Mutating a nanobody against an XRE family regulator

An asparagine in one of the target's helices stood out in the starting complex, where two nanobody residues rested against it and one also hydrogen-bonded to it through the backbone. The target was an XRE family transcriptional regulator from Paenibacillus mucilaginosus, possibly a single domain of it. All structures and effects on binding here were computed by a structure prediction model, so they are presumably sensible guesses, but none was measured.

Target: MVGVKKAVIKKEVLLSEMKRKKVLSMKELASNTGISQSTLSLIMNGKRSPGSKVIGSMIAYFECSFERLFFYDTPLTKVNNK

Starting nanobody: QVQLQESGGGLVQAGGSLRLSCATSTHILDFQSVAWFRQAPGKEREFVAVLHIKLDGTDYANSVKNRFTISRDNAKNTVYLQMNSLKPEDTAVYYCAASSDFIDYDDPEQWDNWGQGTQVTVSS

A model of the two together, with the target as the first chain:
Amino acid sequence: MVGVKKAVIKKEVLLSEMKRKKVLSMKELASNTGISQSTLSLIMNGKRSPGSKVIGSMIAYFECSFERLFFYDTPLTKVNNK
Amino acid sequence: QVQLQESGGGLVQAGGSLRLSCATSTHILDFQSVAWFRQAPGKEREFVAVLHIKLDGTDYANSVKNRFTISRDNAKNTVYLQMNSLKPEDTAVYYCAASSDFIDYDDPEQWDNWGQGTQVTVSS
């Protein structure tokens, strides 16, 4: 298995999209998407990669493309993109 | 190391008002959330109010809802707690807390940055 790509959330874009929908807390986002607040916090703090279920829920809720909110990072590559 | 300093506490009669201030040593926009907690003698520290800085959202404990208002002044790097219609049961040391992380904000164990507290005493 040659490198496992991990999705990373674009935090500032998420906050902007939340404001556009008048979602003013992570607790409210959790309620609206069905994603637990603890899962959202871990993702936003960079301690967990969003899985396919989280990605799908976010894309559906915000009616946007994957590339709007996320990008793939390859943590097992020799070249670090910090 | 973030430093938080509360001020504005004091003695007030029931039905009165106070405004607490929490000055931060860093730019307020560096935080995700700033909150007020309180602790009465012999009781656990309890959540009072939170302001989500970038989203501009607020939440309140049920016991203070519609009587207390959290707000901020970005230019002064200060968060306020306006306390109206004060009751003797509001008597406590009030603490300011701040986080640059996303946390479960009503759990005092998740906050790493605290002020030293300011005493509020409401006489009957």

Numbering ran sequentially along each chain, without an antibody scheme. In the nanobody's CDR2, H52 lay against target S25, K54 formed a salt bridge with target E12, and L55 nestled among target L15, M18, L24 and S25. In CDR3, D101 touched the target's asparagine, N45, and Y105 leaned on target K27. F102 contacted target L15, M26, S41, M44 and N45 and made the backbone bond. Each trial mutated the template, meaning the best nanobody so far.

Trial 1 combined F102Y, D104N and Y105L and ranked far worse than the template. Y102 kept most of the old contacts but left target L15, while positions 104 and 105 lost touch with target Q37 and K27, respectively. The added hydroxyl may have suited the methionine-lined patch poorly, though its effect was not isolated.

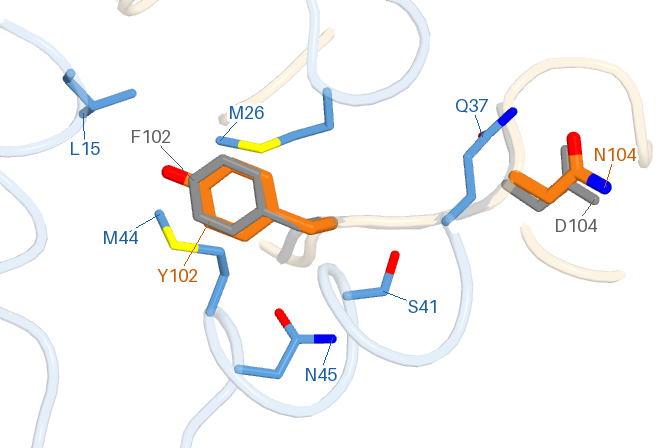
F102Y and D104N near target L15, M26, Q37 and N45, with old side chains gray, new ones orange and target residues blue. In every panel, a dashed line is a polar contact in that particular model; the text goes by what most predictions agree on, which may be fewer bonds.

In trial 2, L55M with Y105W scored far below the template. The nanobody could not be placed reliably, so its new contacts were unknown. A flexible methionine may have fitted less well than leucine between target L15, M18 and L24.

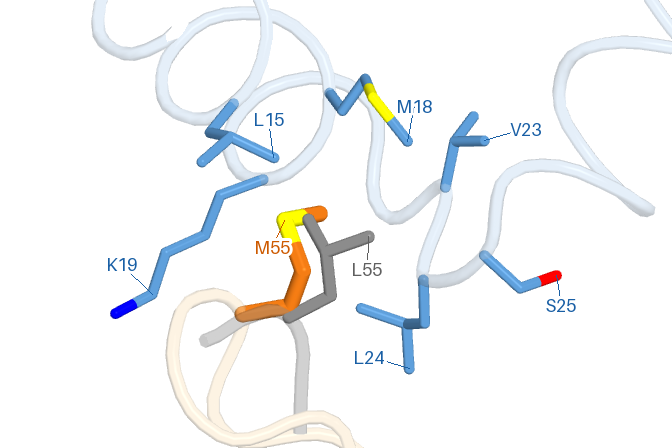
L55M among target L15, M18, L24 and S25.

Trial 3, D101E with E109S, was superior by the score. E101 lay against target N45 as aspartate had, and position 109 had no lasting contact before or after. The longer side chain may have covered N45 better, but either mutation could have mattered. Both entered the template.

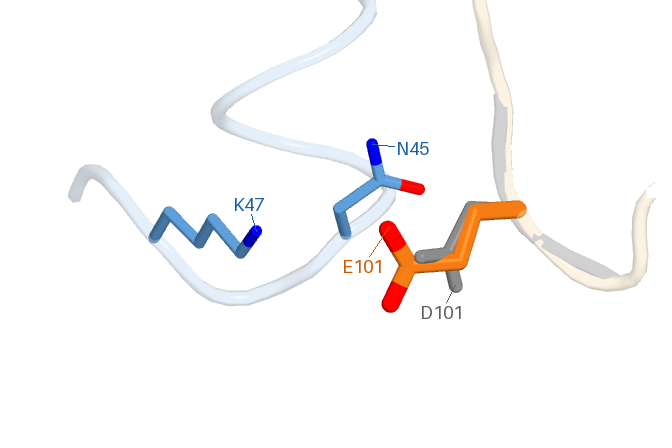
D101E beside target N45 and K47.

Trial 4 paired G57K with Y105W and ranked far worse. G57 had grazed target L24, and Y105 had both leaned on and hydrogen-bonded to target K27. No dependable complex emerged, perhaps because the added bulk was hard to accommodate.

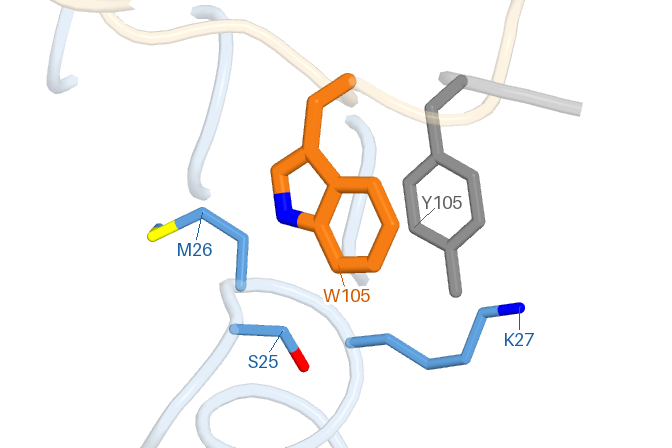
Y105W near target S25, M26 and K27.

With L55T, I103Y and Y105D, trial 5 was far inferior by the score, and its placement was uncertain. I103 had only brushed target Q37 and S41, whereas L55 had occupied a hydrophobic cluster that the shorter, polar threonine would plausibly fill poorly.

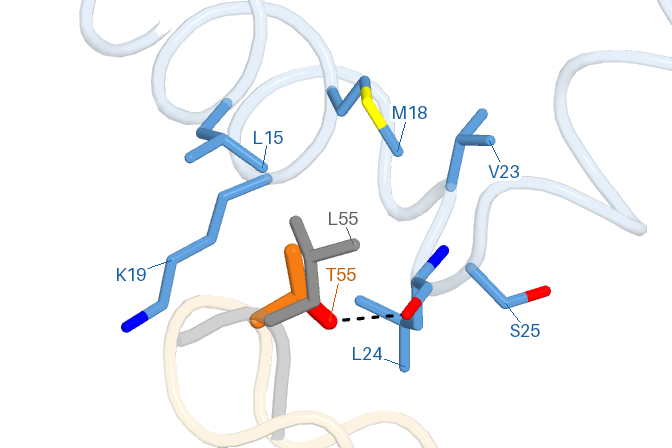
L55T with target L15, M18, L24 and S25.

Trial 6 introduced H52N, K54Y and G57L in CDR2 and scored far below the template. The old residues had met target E12, L15, L24 and S25, and the new ones could not be located with confidence. Tyrosine removed the charge that had paired with E12, one of several possible causes.

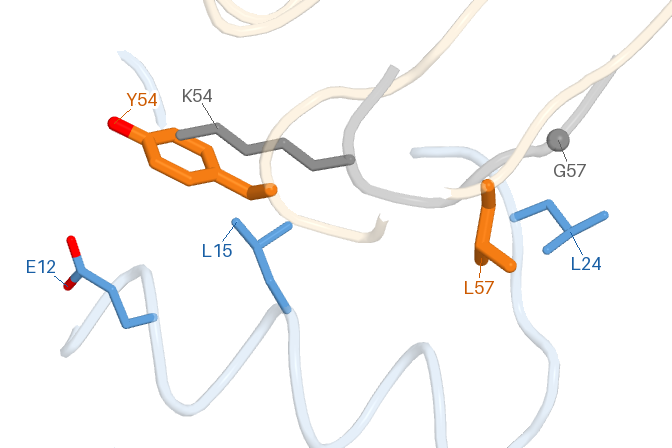
K54Y and G57L near target E12, L15 and L24.

D56N, I103Y and D106E ranked far worse in trial 7. Positions 56 and 103 kept their glancing contacts, and E106 preserved aspartate's salt bridge to target K27. Nanobody D59 gained a bridge to that lysine, while K54 slipped off target L15. These small shifts did not explain so large a drop.

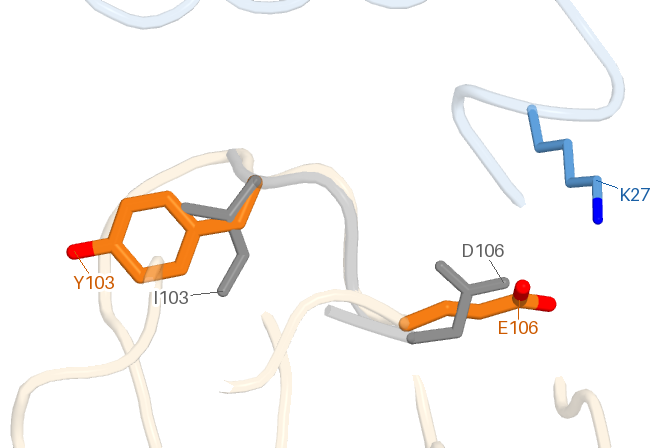
I103Y and D106E with target K27.

Trial 8, G57I with F102L, was far inferior by the score and gave no trustworthy complex. Leucine kept the hydrophobic character but lacked the flat ring that had lain against target M26 and M44. Isoleucine may also have crowded target L24.

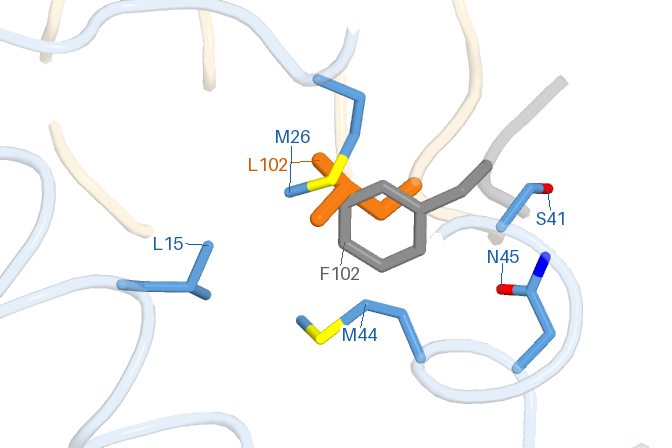
F102L among target L15, M26, S41, M44 and N45.

Trial 9 brought E101L, Y105E and D106E, and it scored above the template. L101 still rested on target N45, and E106 kept the bridge to target K27. E105 exchanged tyrosine's contacts with K27 for a hydrogen bond to target Q37, which also gained a bond to the backbone of nanobody I103. A glutamine amide can both donate and accept hydrogen bonds, so this pairing may have steadied CDR3. All three mutations were carried forward, with the credit shared.

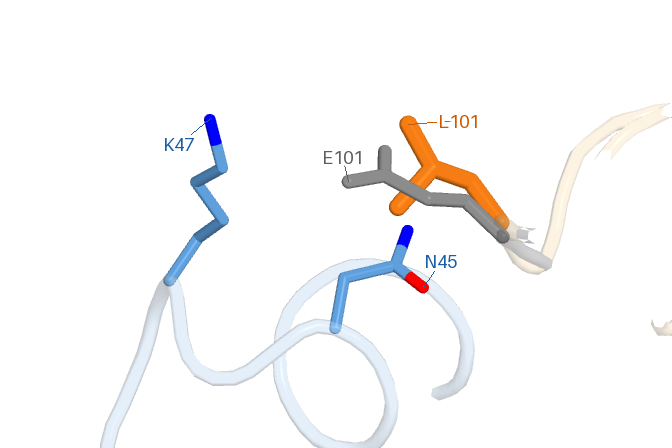
E101L beside target N45 and K47.

In trial 10, D30R, L101G and D104T ranked worse than the new template. Position 30 in CDR1 still made no lasting contact, and position 104 still grazed target Q37. G101 barely reached target N45, and nanobody I103 lost its bond to Q37. These losses may have outweighed a new backbone bond from G57 to target L24 and a bridge from D59 to target K27.

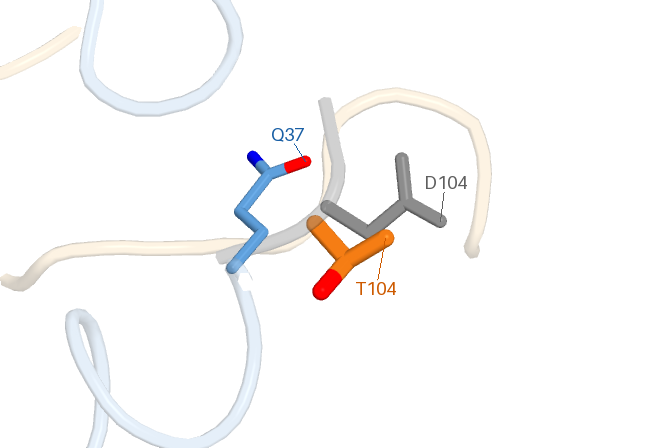
D104T beside target Q37.

Trial 11 joined L55Y, D59Q and E105G and scored far below the template, with no reliable placement. D59 had only skimmed target S25. Tyrosine was perhaps too large for leucine's niche, and glycine had no side chain to offer target Q37.

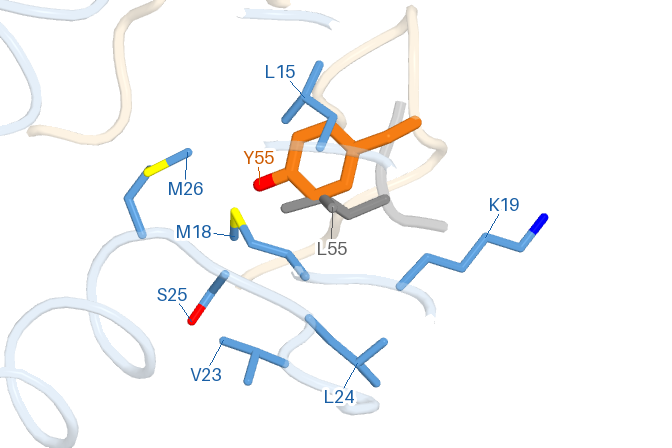
L55Y among target L15, M18, L24, S25 and M26.

L101G, F102S and E106Y made trial 12 far inferior by the score. The new geometry was unresolved, but the mutations removed two hydrophobic side chains from around target N45, along with the charge that had paired with target K27.

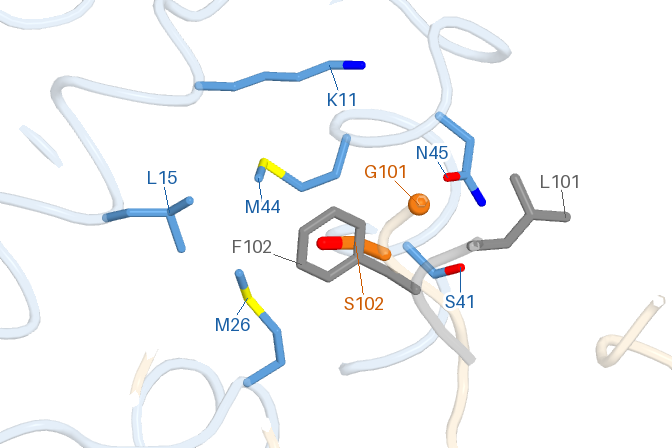
F102S and L101G near target M26, S41, M44 and N45.

Trial 13, carrying L101P, F102H and I103R, ranked far worse and could not be positioned confidently. This stretch had made backbone hydrogen bonds to target Q37, S41 and N45. Proline may have distorted it, and histidine offered the target's methionines a smaller, more polar ring.

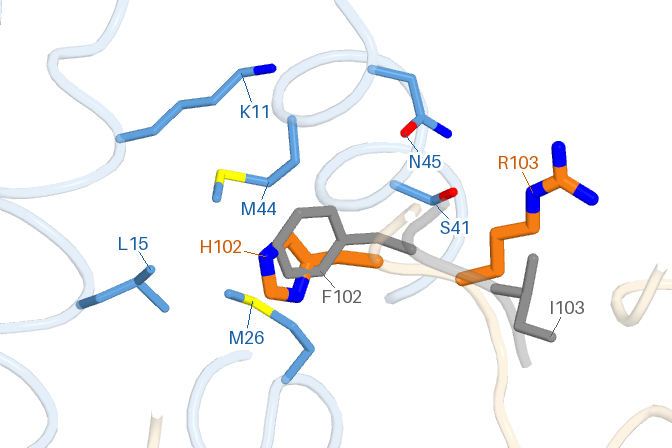
F102H and I103R near target M26, S41, M44 and N45.

In trial 14, L101D, F102A and E106L scored far below the template. No contacts could be trusted, but alanine presumably left the ring's space by target M26 and M44 empty, and leucine could not form a salt bridge with target K27.

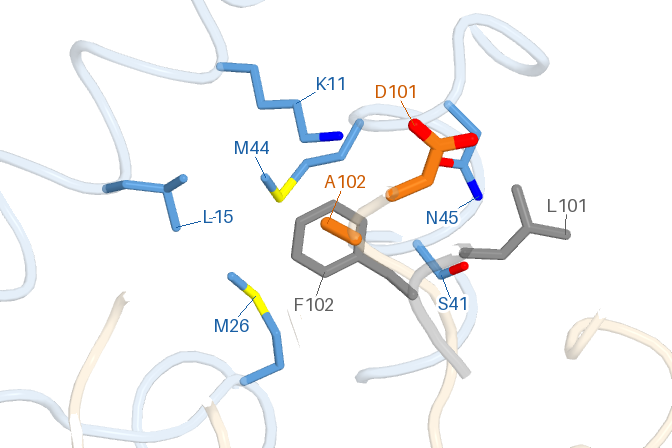
F102A and L101D with target M26, S41, M44 and N45.

Trial 15 paired L55G with D59R and was far inferior by the score, leaving the binding mode uncertain. Glycine removed the side chain that had sat among target L15, M18 and L24. Arginine reversed a charge near target K27 and may have been repelled.

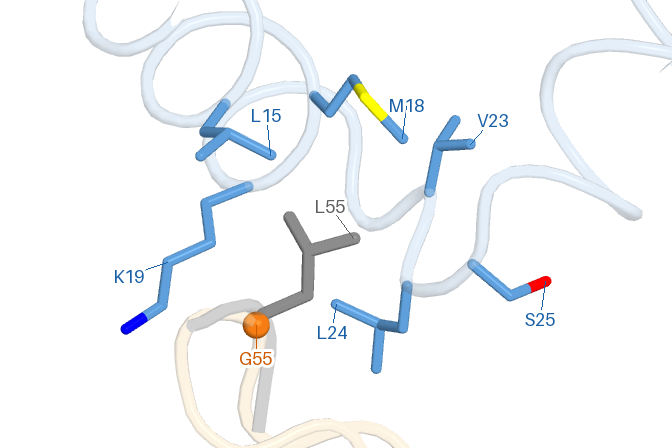
L55G, overlaid on the template's pose, with target L15, M18, L24 and S25.

H52N, L101D and E106D ranked far worse in trial 16. N52 left target S25 and only brushed target L24. D101 and D106 kept their contacts with target N45 and K27, but nanobody I103 and E105 both lost their bonds to target Q37. The shorter acid at 106 may have pulled CDR3 out of position, although the other mutations could equally have contributed.

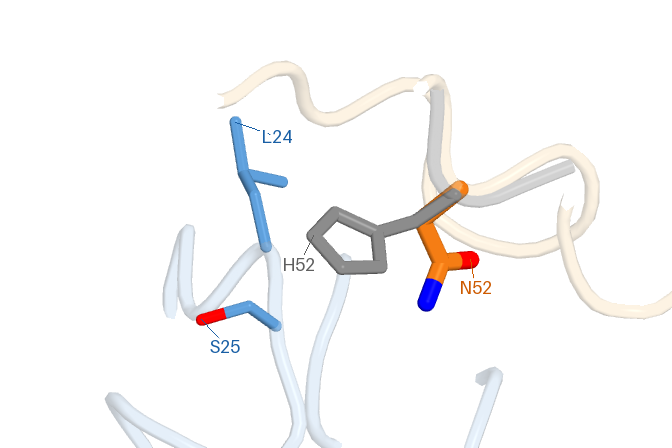
H52N beside target L24 and S25.

Trial 17 combined L55I, G57N and F102L and scored far below the template, without a dependable complex. Positions 55 and 102, which had faced target M18 and M44 respectively, both stayed hydrophobic. This suggested that shape mattered too, unless the loss of glycine beside target L24 was responsible.

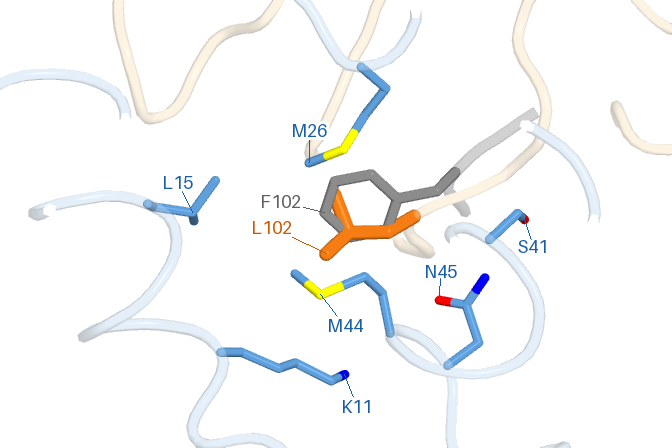
F102L near target K11, L15, M26, S41, M44 and N45.

With K54V, L55Q and F102S, trial 18 ranked far worse, and its placement was unclear. Valine shortened the side chain that had lain on target L15, and polar residues at 55 and 102 probably matched both hydrophobic patches poorly.

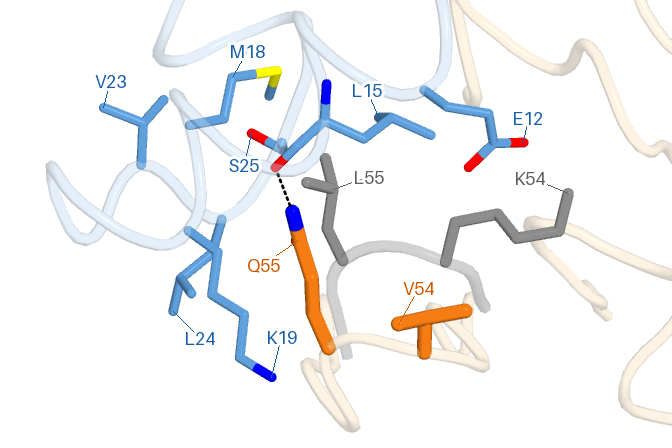
L55Q and K54V near target E12, L15, M18 and L24.

The best design overall came from trial 9. It carried D101L, Y105E, D106E and E109S, ranked far better than the start, and had a confidently predicted interface.

Final nanobody: QVQLQESGGGLVQAGGSLRLSCATSTHILDFQSVAWFRQAPGKEREFVAVLHIKLDGTDYANSVKNRFTISRDNAKNTVYLQMNSLKPEDTAVYYCAASSLFIDEEDPSQWDNWGQGTQVTVSS

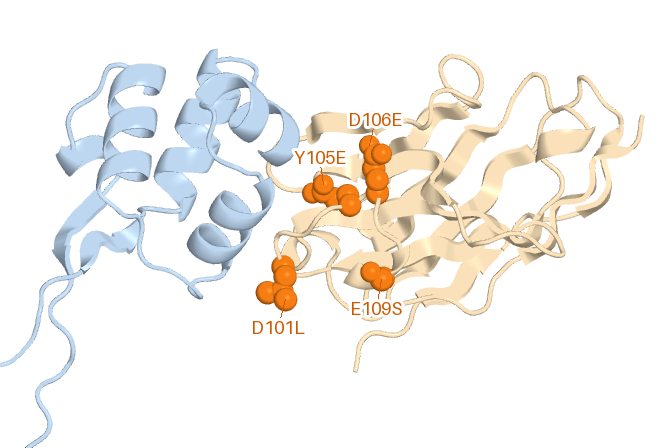
The whole final complex, with the target pale blue, the nanobody pale orange and side chains that differ from the start as orange spheres.

The predictions favored two hydrophobic anchors on the nanobody: leucine at 55, among target L15, M18, L24 and S25, and phenylalanine at 102, against target M26 and M44 with backbone bonds to target S41 and N45. Every variant that replaced either ranked far worse, though always alongside other mutations. Around these anchors, the favored design placed H52 on target S25, K54 on target L15 and leucine at 101 on target N45. Its polar edge paired E106 with target K27, and both E105 and the I103 backbone with target Q37. On this evidence, the changes to avoid were resizing, reshaping or adding polarity to either anchor, replacing glycine at 57, shrinking position 101, and giving up the acid facing target K27 or the hydrogen bonds to target Q37.